User: What is the target?

Advisor: It is a DUF3240 family protein from Sphingomonadaceae, possibly just one domain of it. The binder is a 123-residue nanobody.

User: Here are the sequences.

Target: MPELLLTVHCSRADAASIAATLRDVTRHPVHQRDETVHGLDFSDATAAESVTGRLDRVSLDVRVEESGASAIVTQIGALKRSGPVRWRLAPIIASGRFS

Starting nanobody: QVQLQESGGGLVQAGGSLRLSCTTSGLTSSDITDSWFRQAPGEEREFVGAINQPGGTTDYADSVKGRFTISRDNAKNTFYLQMNSLKTEDTAVYYCAALASLRGGIYEGKIYWGQGTQVTVSS

Here is the predicted structure of the unmutated complex.
């Protein structure tokens, strides 16, 4: 089955619940990174973020099977959240793990 | 102008069956997943299952596997949730949902929701 990389960008407040959901539905590890976004969308910005024009956000990466990717994205969209999320799917040519 | 409308909800005794329908309009055909969700009072919305187009692979929440089946009639722009062996725990408002495809110029990955249909399973 082809695999895709799902990346979700979200608020720090939402990261734990989204990461838990992604791990539960995919049964794959979810890799989390902090990020600064030079953004156009300030609807969920804190007062400090509105002043600086930079958003503190989180990215979450997880491998998904192509056949289930849309259902997983829909499940993330259905979660109760404090702010918006952005997501993308990218093809994975190959992946592996060395123990 | 995407619209989704559920129908077929109602009251049913435990062990019984119900079939929900979701009629869609304004969607493009090739990359849209059709999904069912449910929400019991005081609970968060829960994934029930999905069918991918075309002709498609299904995926179900563990709590409904073997009891619920999703199908689609493309000629009627309708997809269905067949619910068998119903339990009182299945009582909820059921929503259909579609994820608009990004391929072919659909932007932002928008989820379209129906208004919901009540299913009540009595003991």
């Amino acid at each position: 089955m082809p695999e895709l990389l799902l990346t979700v960008h979200c608020s720090r407040a939402d990261a734990a619940s989204i990461a838990a959901t992604l791990r539960d539905v995919t049964r794959h590890p979810v890799h989390q990174r902090d990020e600064t976004v030079h953004g156009l969308d300030f609807s969920d910005a804190t007062a400090a973020e509105s002043v600086t024009g930079r958003l503190d956000r989180v990215s979450l990466d997880v491998r998904v099977e192509e056949s289930g990717a849309s259902a997983i994205v829909t499940q993330i969209g259905a979660l109760k959240r404090s702010g918006p999320v952005r997501w993308r799917l990218a093809p994975i040519i190959a992946s592996g793990r060395f123990s | 102008q995407v619209q989704l409308q559920e129908s077929g909800g109602g009251l049913v005794q435990a062990g019984g069956s119900l079939r929900l329908s979701c009629t869609t309009s304004g969607l493009t055909s090739s990359d849209i997943t059709d999904s069912w969700f449910r929400q019991a009072p005081g609970e968060e919305r829960e994934f029930v299952g999905a069918i991918n187009q075309p002709g498609g692979t299904t995926d179900y929440a563990d709590s409904v596997k073997g009891r619920f089946t999703i199908s689609r009639d493309n000629a009627k722009n309708t997809f269905y949730l067949q619910m068998n062996s119903l339990k009182t725990e299945d009582t909820a408002v059921y929503y259909c949902a579609a994820l608009a495809s990004l391929r072919g110029g659909i932007y932002e990955g928008k989820i379209y929701w129906g208004q919901g249909t009540q299913v009540t399973v009595s003991s």

Where is the site?

Advisor: It covers a helical stretch of the target, from Ser67 to Ala78, plus Trp87 on a strand. Numbering runs sequentially along each chain, without an antibody scheme. All structures and binding changes here are computed, not measured. Each step is compared with the reference, the best design so far, beginning with the starting nanobody, which has no reliable predicted pose.

User: What does S35D do in CDR1?

Advisor: The predicted effect is neutral. An acid replaces a small hydroxyl side chain, but neither version docks convincingly, so there are no contacts to compare. The reference stays.

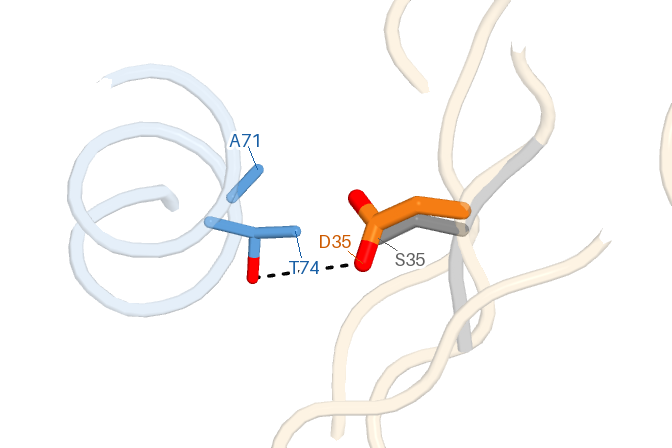
S35D near target Ala71 and Thr74, with the old side chain in gray, the new one in orange and target residues in blue. These views use one predicted model apiece and draw its polar contacts as dashes; only those that persist from model to model count as bonds in the text.

User: And T57N/L99Y?

Advisor: The pair scores below the reference and is dropped. It puts an amide in CDR2 and an aromatic ring in CDR3. With no dependable pose before or after, contacts cannot explain the decline or assign it to either mutation.

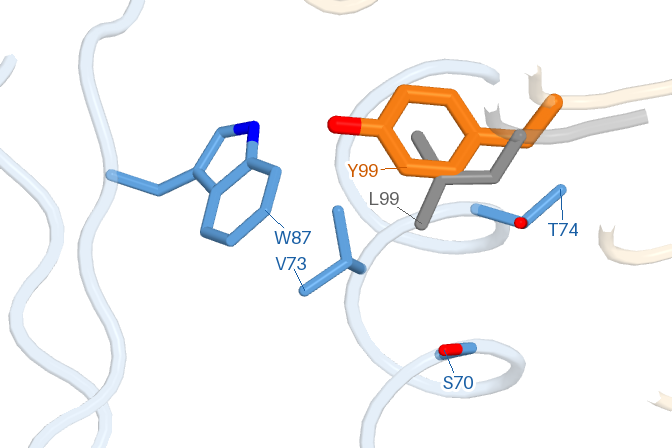
L99Y with target Ser70, Val73, Thr74 and Trp87.

User: How about T57Y/G109K?

Advisor: The predicted effect is strongly positive, and this becomes the reference. A credible pose appears, with Tyr57 in CDR2 resting on target Ser67 and Gly68, and Lys109 in CDR3 lying against target Trp87. Glycine leaves the helix backbone exposed for a flat ring to cover, while lysine's long carbon chain can lie along tryptophan. Both are plausible gains, though the mutations arrive together and neither gets sole credit.

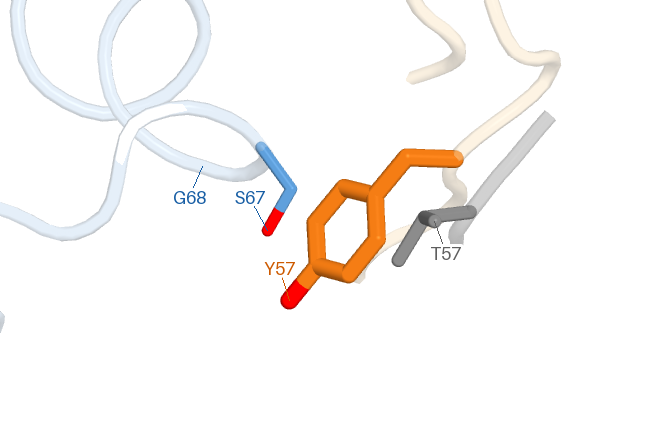
T57Y with target Ser67 and Gly68.

User: What happens with L99F?

Advisor: It scores far below the new reference. Leu99 in CDR3 sits against target Ser70 and Val73, and with phenylalanine the complex no longer has a reliable pose. Both side chains are hydrophobic, so shape probably matters: a rigid ring may not fit where branched leucine does.

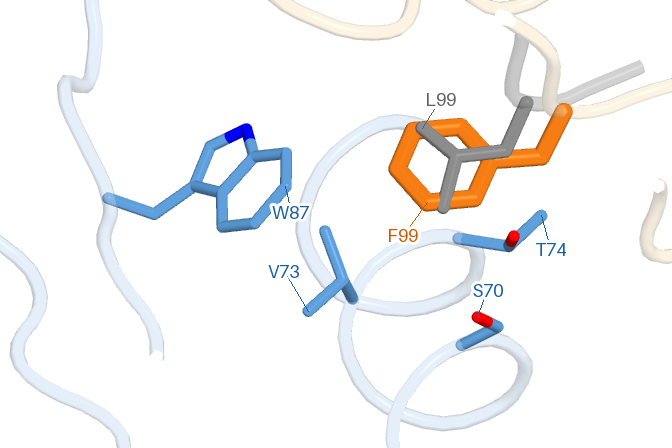
L99F with target Ser70, Val73, Thr74 and Trp87.

User: What about T33Y in CDR1?

Advisor: That is computed to be highly unfavorable. Thr33 touches target Ser70 and hydrogen-bonds to it, whereas the tyrosine variant fails to dock convincingly. Tyrosine keeps a hydroxyl but carries it on a much larger side chain, which likely has no room so close to the helix.

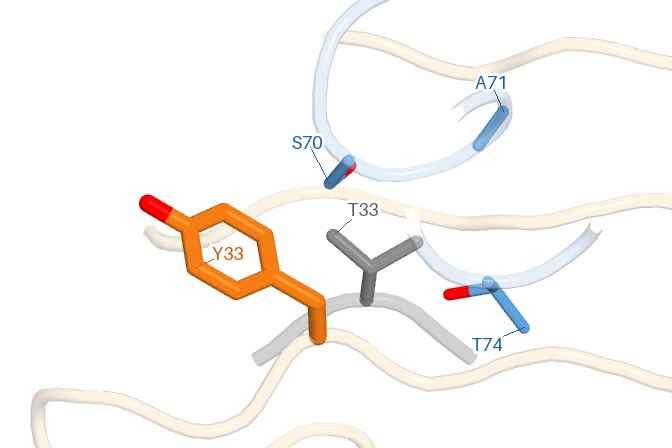
T33Y with target Ser70, Ala71 and Thr74.

User: And I111F in CDR3?

Advisor: The predicted effect is strongly negative. Ile111 packs against target Thr74, whose methyl group suits an aliphatic neighbor. With phenylalanine the pose becomes uncertain, suggesting that this spot cannot accommodate the ring.

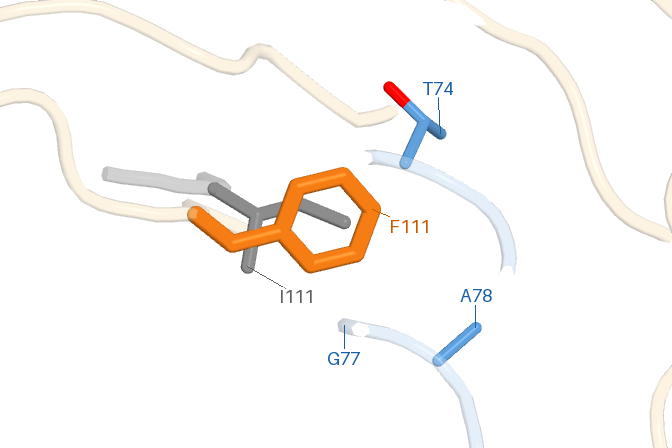
I111F with target Thr74, Gly77 and Ala78.

User: How does L99Y fare alone on this reference?

Advisor: It scores far below it. Leucine's fit against target Ser70 and Val73 gives way to no dependable pose. Adding a hydroxyl to the ring rescues nothing, consistent with a space that is wrong for aromatics.

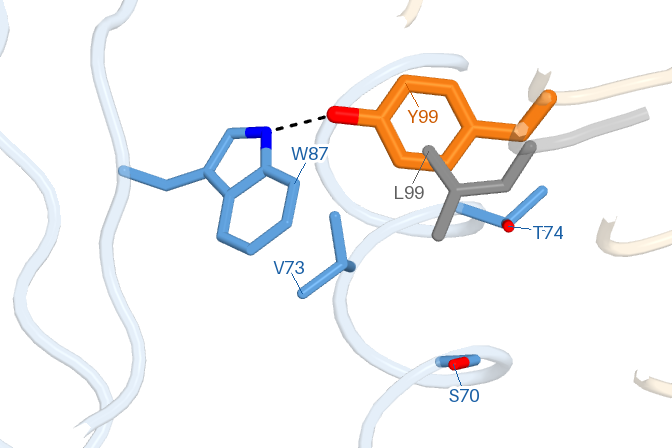
L99Y beside target Ser70, Val73, Thr74 and Trp87.

User: What does A50P/Y57V do in CDR2?

Advisor: The pair is computed to be unfavorable and is set aside. Pro50 only grazes target Ala71, as Ala50 does, while Val57 keeps no lasting contact in place of tyrosine's with target Ser67 and Gly68. The pose shifts, and binder Glu44 meets target Lys80. Valine may be too short to reach the helix, but proline could also distort the backbone, so the cause remains open.

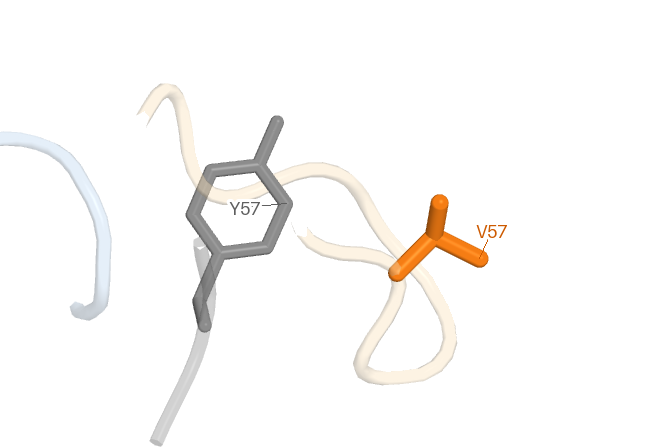
Y57V, with the old binder laid onto the new pose and no target residue close enough to draw.

User: And N52K/I111L?

Advisor: It scores level with the reference, which stays. In CDR2, Asn52 hydrogen-bonds to the backbone of target Ser67, whereas Lys52 leans on target Ser70. Leu111 touches target Gly77 instead of Thr74. Elsewhere, binder Asp59 gains contact with target Ala71, while Tyr57 loses target Gly68 and Leu99 loses target Ser70. Gains and losses may cancel. At least in this pairing, another branched aliphatic residue is tolerated at 111.

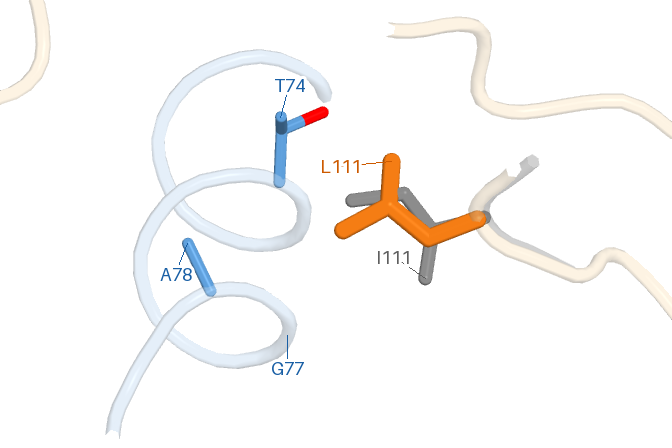
I111L with target Thr74, Gly77 and Ala78.

User: What about T33D/L99R?

Advisor: The predicted effect is negative by a wide margin. The reference has Thr33 bonded to target Ser70 and Leu99 against Ser70 and Val73, but the variant has no trustworthy pose. Burying charges against this uncharged patch could be costly, although the step cannot separate the two mutations.

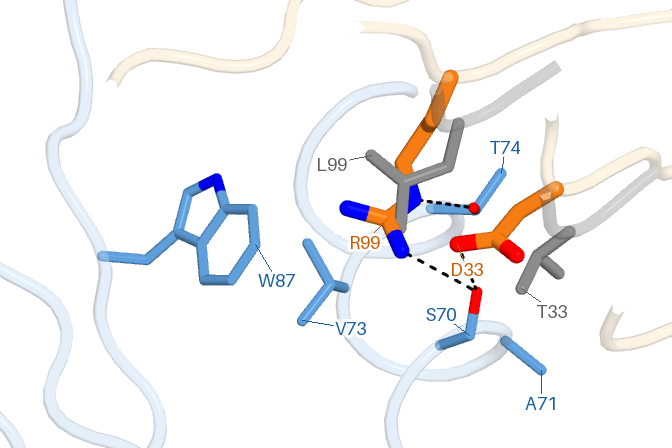
L99R and T33D with target Ser70, Ala71, Val73, Thr74 and Trp87.

User: How does D59M do in CDR2?

Advisor: It is computed to be favorable and becomes the reference. Asp59 has no persistent contact with the target, while Met59 settles onto target Gly68 and Ala71. Binder Ala50 also packs against Ala71 now. These small residues offer a shallow, nonpolar surface with no charge to pair with aspartate, so a flexible hydrophobic chain is probably the better match.

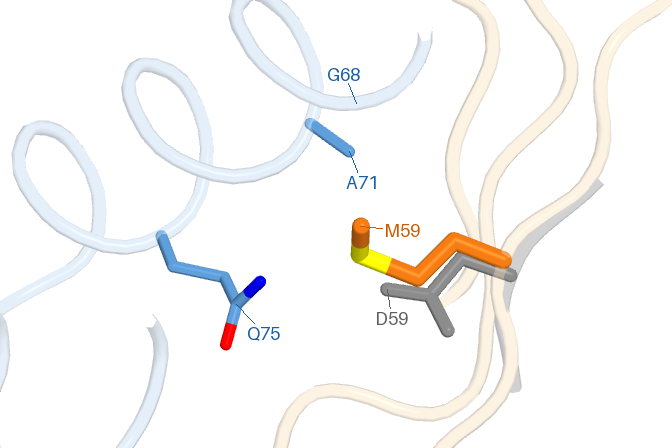
D59M with target Gly68, Ala71 and Gln75.

User: And G55D, in the same loop?

Advisor: It scores above the reference and takes its place. Neither Gly55 nor Asp55 holds a contact with the target, and binder Thr33 loses its hydrogen bond to target Ser70, so the contacts do not explain the gain. An effect on loop conformation or overall charge is possible, but that is conjecture.

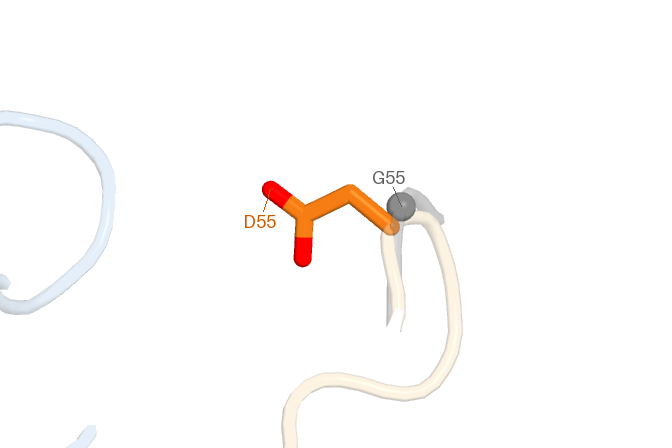
G55D, with no target residue close enough to draw.

User: What happens with T33I?

Advisor: The predicted effect is strongly negative. Thr33 rests on target Ser70, and Ile33 reaches both Ser70 and Ala71. However, binder Asn52 loses its hydrogen bond to the target Ser67 backbone, and Met59 comes away from target Gly68 and Ala71. The bulkier, nonpolar side chain seems to gain its local contact by pushing CDR2 off the helix.

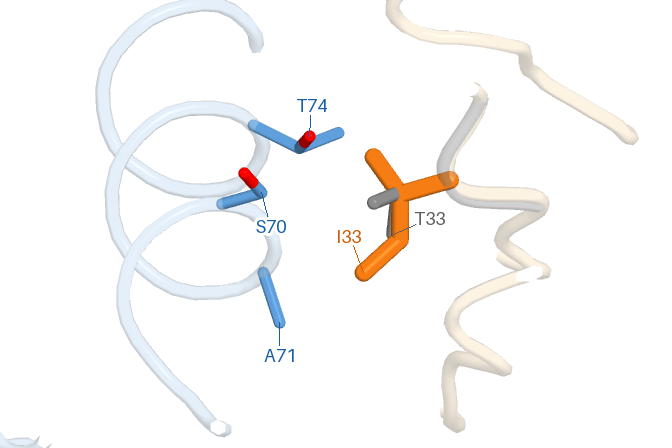
T33I with target Ser70, Ala71 and Thr74.

User: What about N52R?

Advisor: It is computed to be unfavorable. Asn52 bonds to the backbone of target Ser67, while Arg52 bonds to the backbones of target Glu66 and Ser67 and also packs against Ser67. Binder Thr33 regains its bond to target Ser70, but Met59 loses target Gly68. The extra hydrogen bonds bring no net benefit, perhaps because the long, charged side chain disturbs the packing nearby.

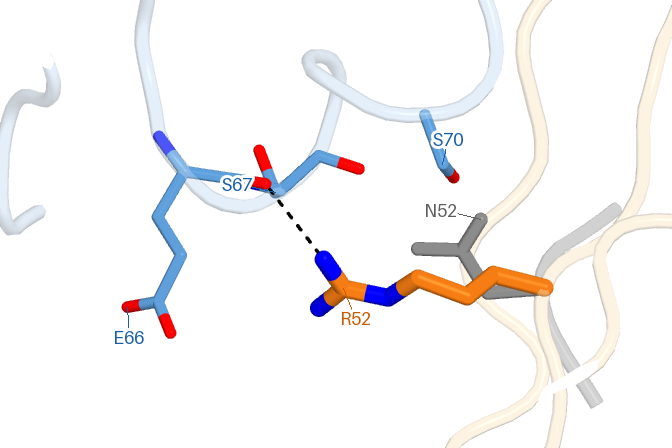
N52R with target Glu66, Ser67 and Ser70.

User: And L99D?

Advisor: It scores far below the reference. Leu99 covers target Ser70 and Val73, and with aspartate no reliable pose remains. Aspartate branches much as leucine does, but its charge is poorly suited to valine. Together with the aromatic and arginine variants, this suggests the position needs both leucine's shape and its nonpolar character.

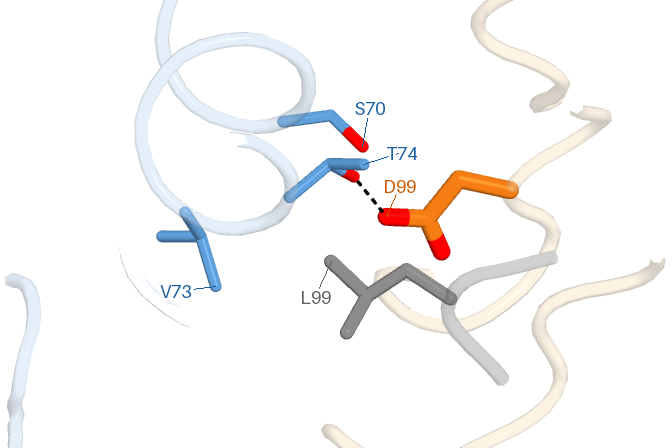
L99D with target Ser70, Val73 and Thr74.

User: What does I111N do?

Advisor: This mutation is computed to be very unfavorable. In the current reference, Ile111 lies against target Thr74 and Gly77, and the asparagine variant does not dock convincingly. Its amide would probably shed water without finding a good partner. Given the results with phenylalanine and leucine, a medium-sized aliphatic side chain looks like the best fit.

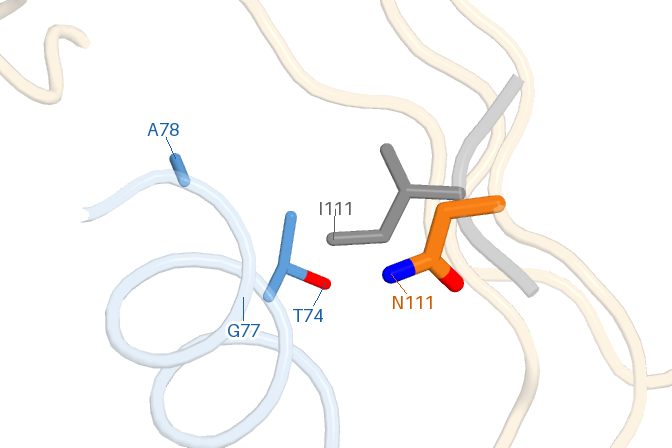
I111N, laid onto the earlier design's pose, with target Thr74, Gly77 and Ala78.

User: How about K109Y?

Advisor: The predicted effect is negative. Tyr109 contacts target Trp87 just as Lys109 does, but binder Leu99 loses its contact with target Val73. A ring beside tryptophan is chemically reasonable, yet flexible lysine may reach Trp87 with less disturbance to the rest of CDR3. Its positive charge might also suit the tryptophan ring.

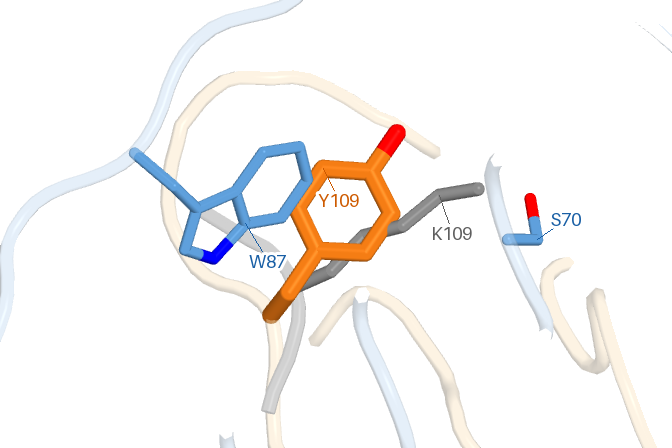
K109Y with target Ser70 and Trp87.

User: And T33D by itself?

Advisor: It scores below the reference. Asp33 keeps threonine's contact with target Ser70 and adds a hydrogen bond to it, but binder Met59 slips off target Gly68. The pose survives, which hints that L99R contributes to its loss in the earlier pair, though the reference has since changed. Aspartate costs less than isoleucine or tyrosine, so small and polar seems preferable here, with uncharged threonine best.

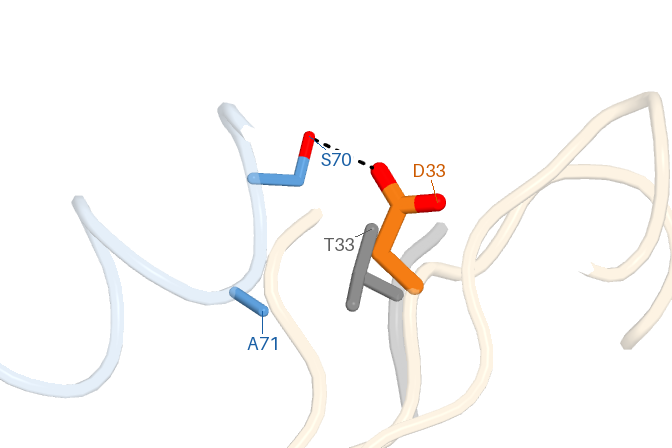
T33D with target Ser70 and Ala71.

User: Which design comes out best overall?

Advisor: The one carrying G55D/T57Y/D59M/G109K. It scores far above the starting nanobody and has a confidently predicted interface, though whether it really binds is unknown.

Its sequence is: QVQLQESGGGLVQAGGSLRLSCTTSGLTSSDITDSWFRQAPGEEREFVGAINQPDGYTMYADSVKGRFTISRDNAKNTFYLQMNSLKTEDTAVYYCAALASLRGGIYEKKIYWGQGTQVTVSS

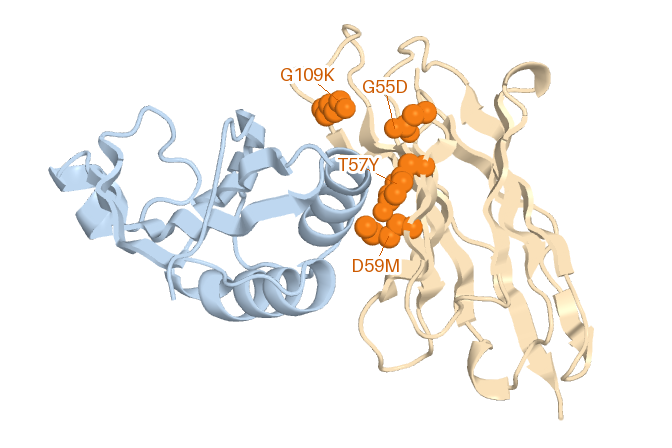
The whole final complex, with the target in pale blue, the binder in pale orange and side chains that differ from the start as orange spheres.

User: What does this target want from a binder?

Advisor: The predictions favor snug, mostly nonpolar packing along the helix. At one end, binder Tyr57 lays a ring on target Ser67 and Gly68, Met59 extends a flexible hydrophobic chain over Gly68 and Ala71, and Asn52 offers a compact amide to the Ser67 backbone. Binder Thr33 supplies a small, neutral, polar side chain beside target Ser70. Aspartate is favored over glycine at binder position 55, for reasons the contacts leave unexplained.

In CDR3, the predictions favor branched aliphatic residues, with Leu99 on target Ser70 and Val73 and Ile111 on target Thr74 and Gly77, along with a long, flexible Lys109 against target Trp87. Framework aromatics complete the interface, though no step varies them: Phe37 meets target Thr74, Gln75 and Ala78, Phe47 meets Gln75, and Trp113 meets Ala78.

On the binder, the predictions argue against rings or charges at 99, a ring or an amide at 111, bulk or an acid at 33, arginine at 52 and tyrosine at 109. They also caution against adding a local contact or hydrogen bond at the expense of the packing around it.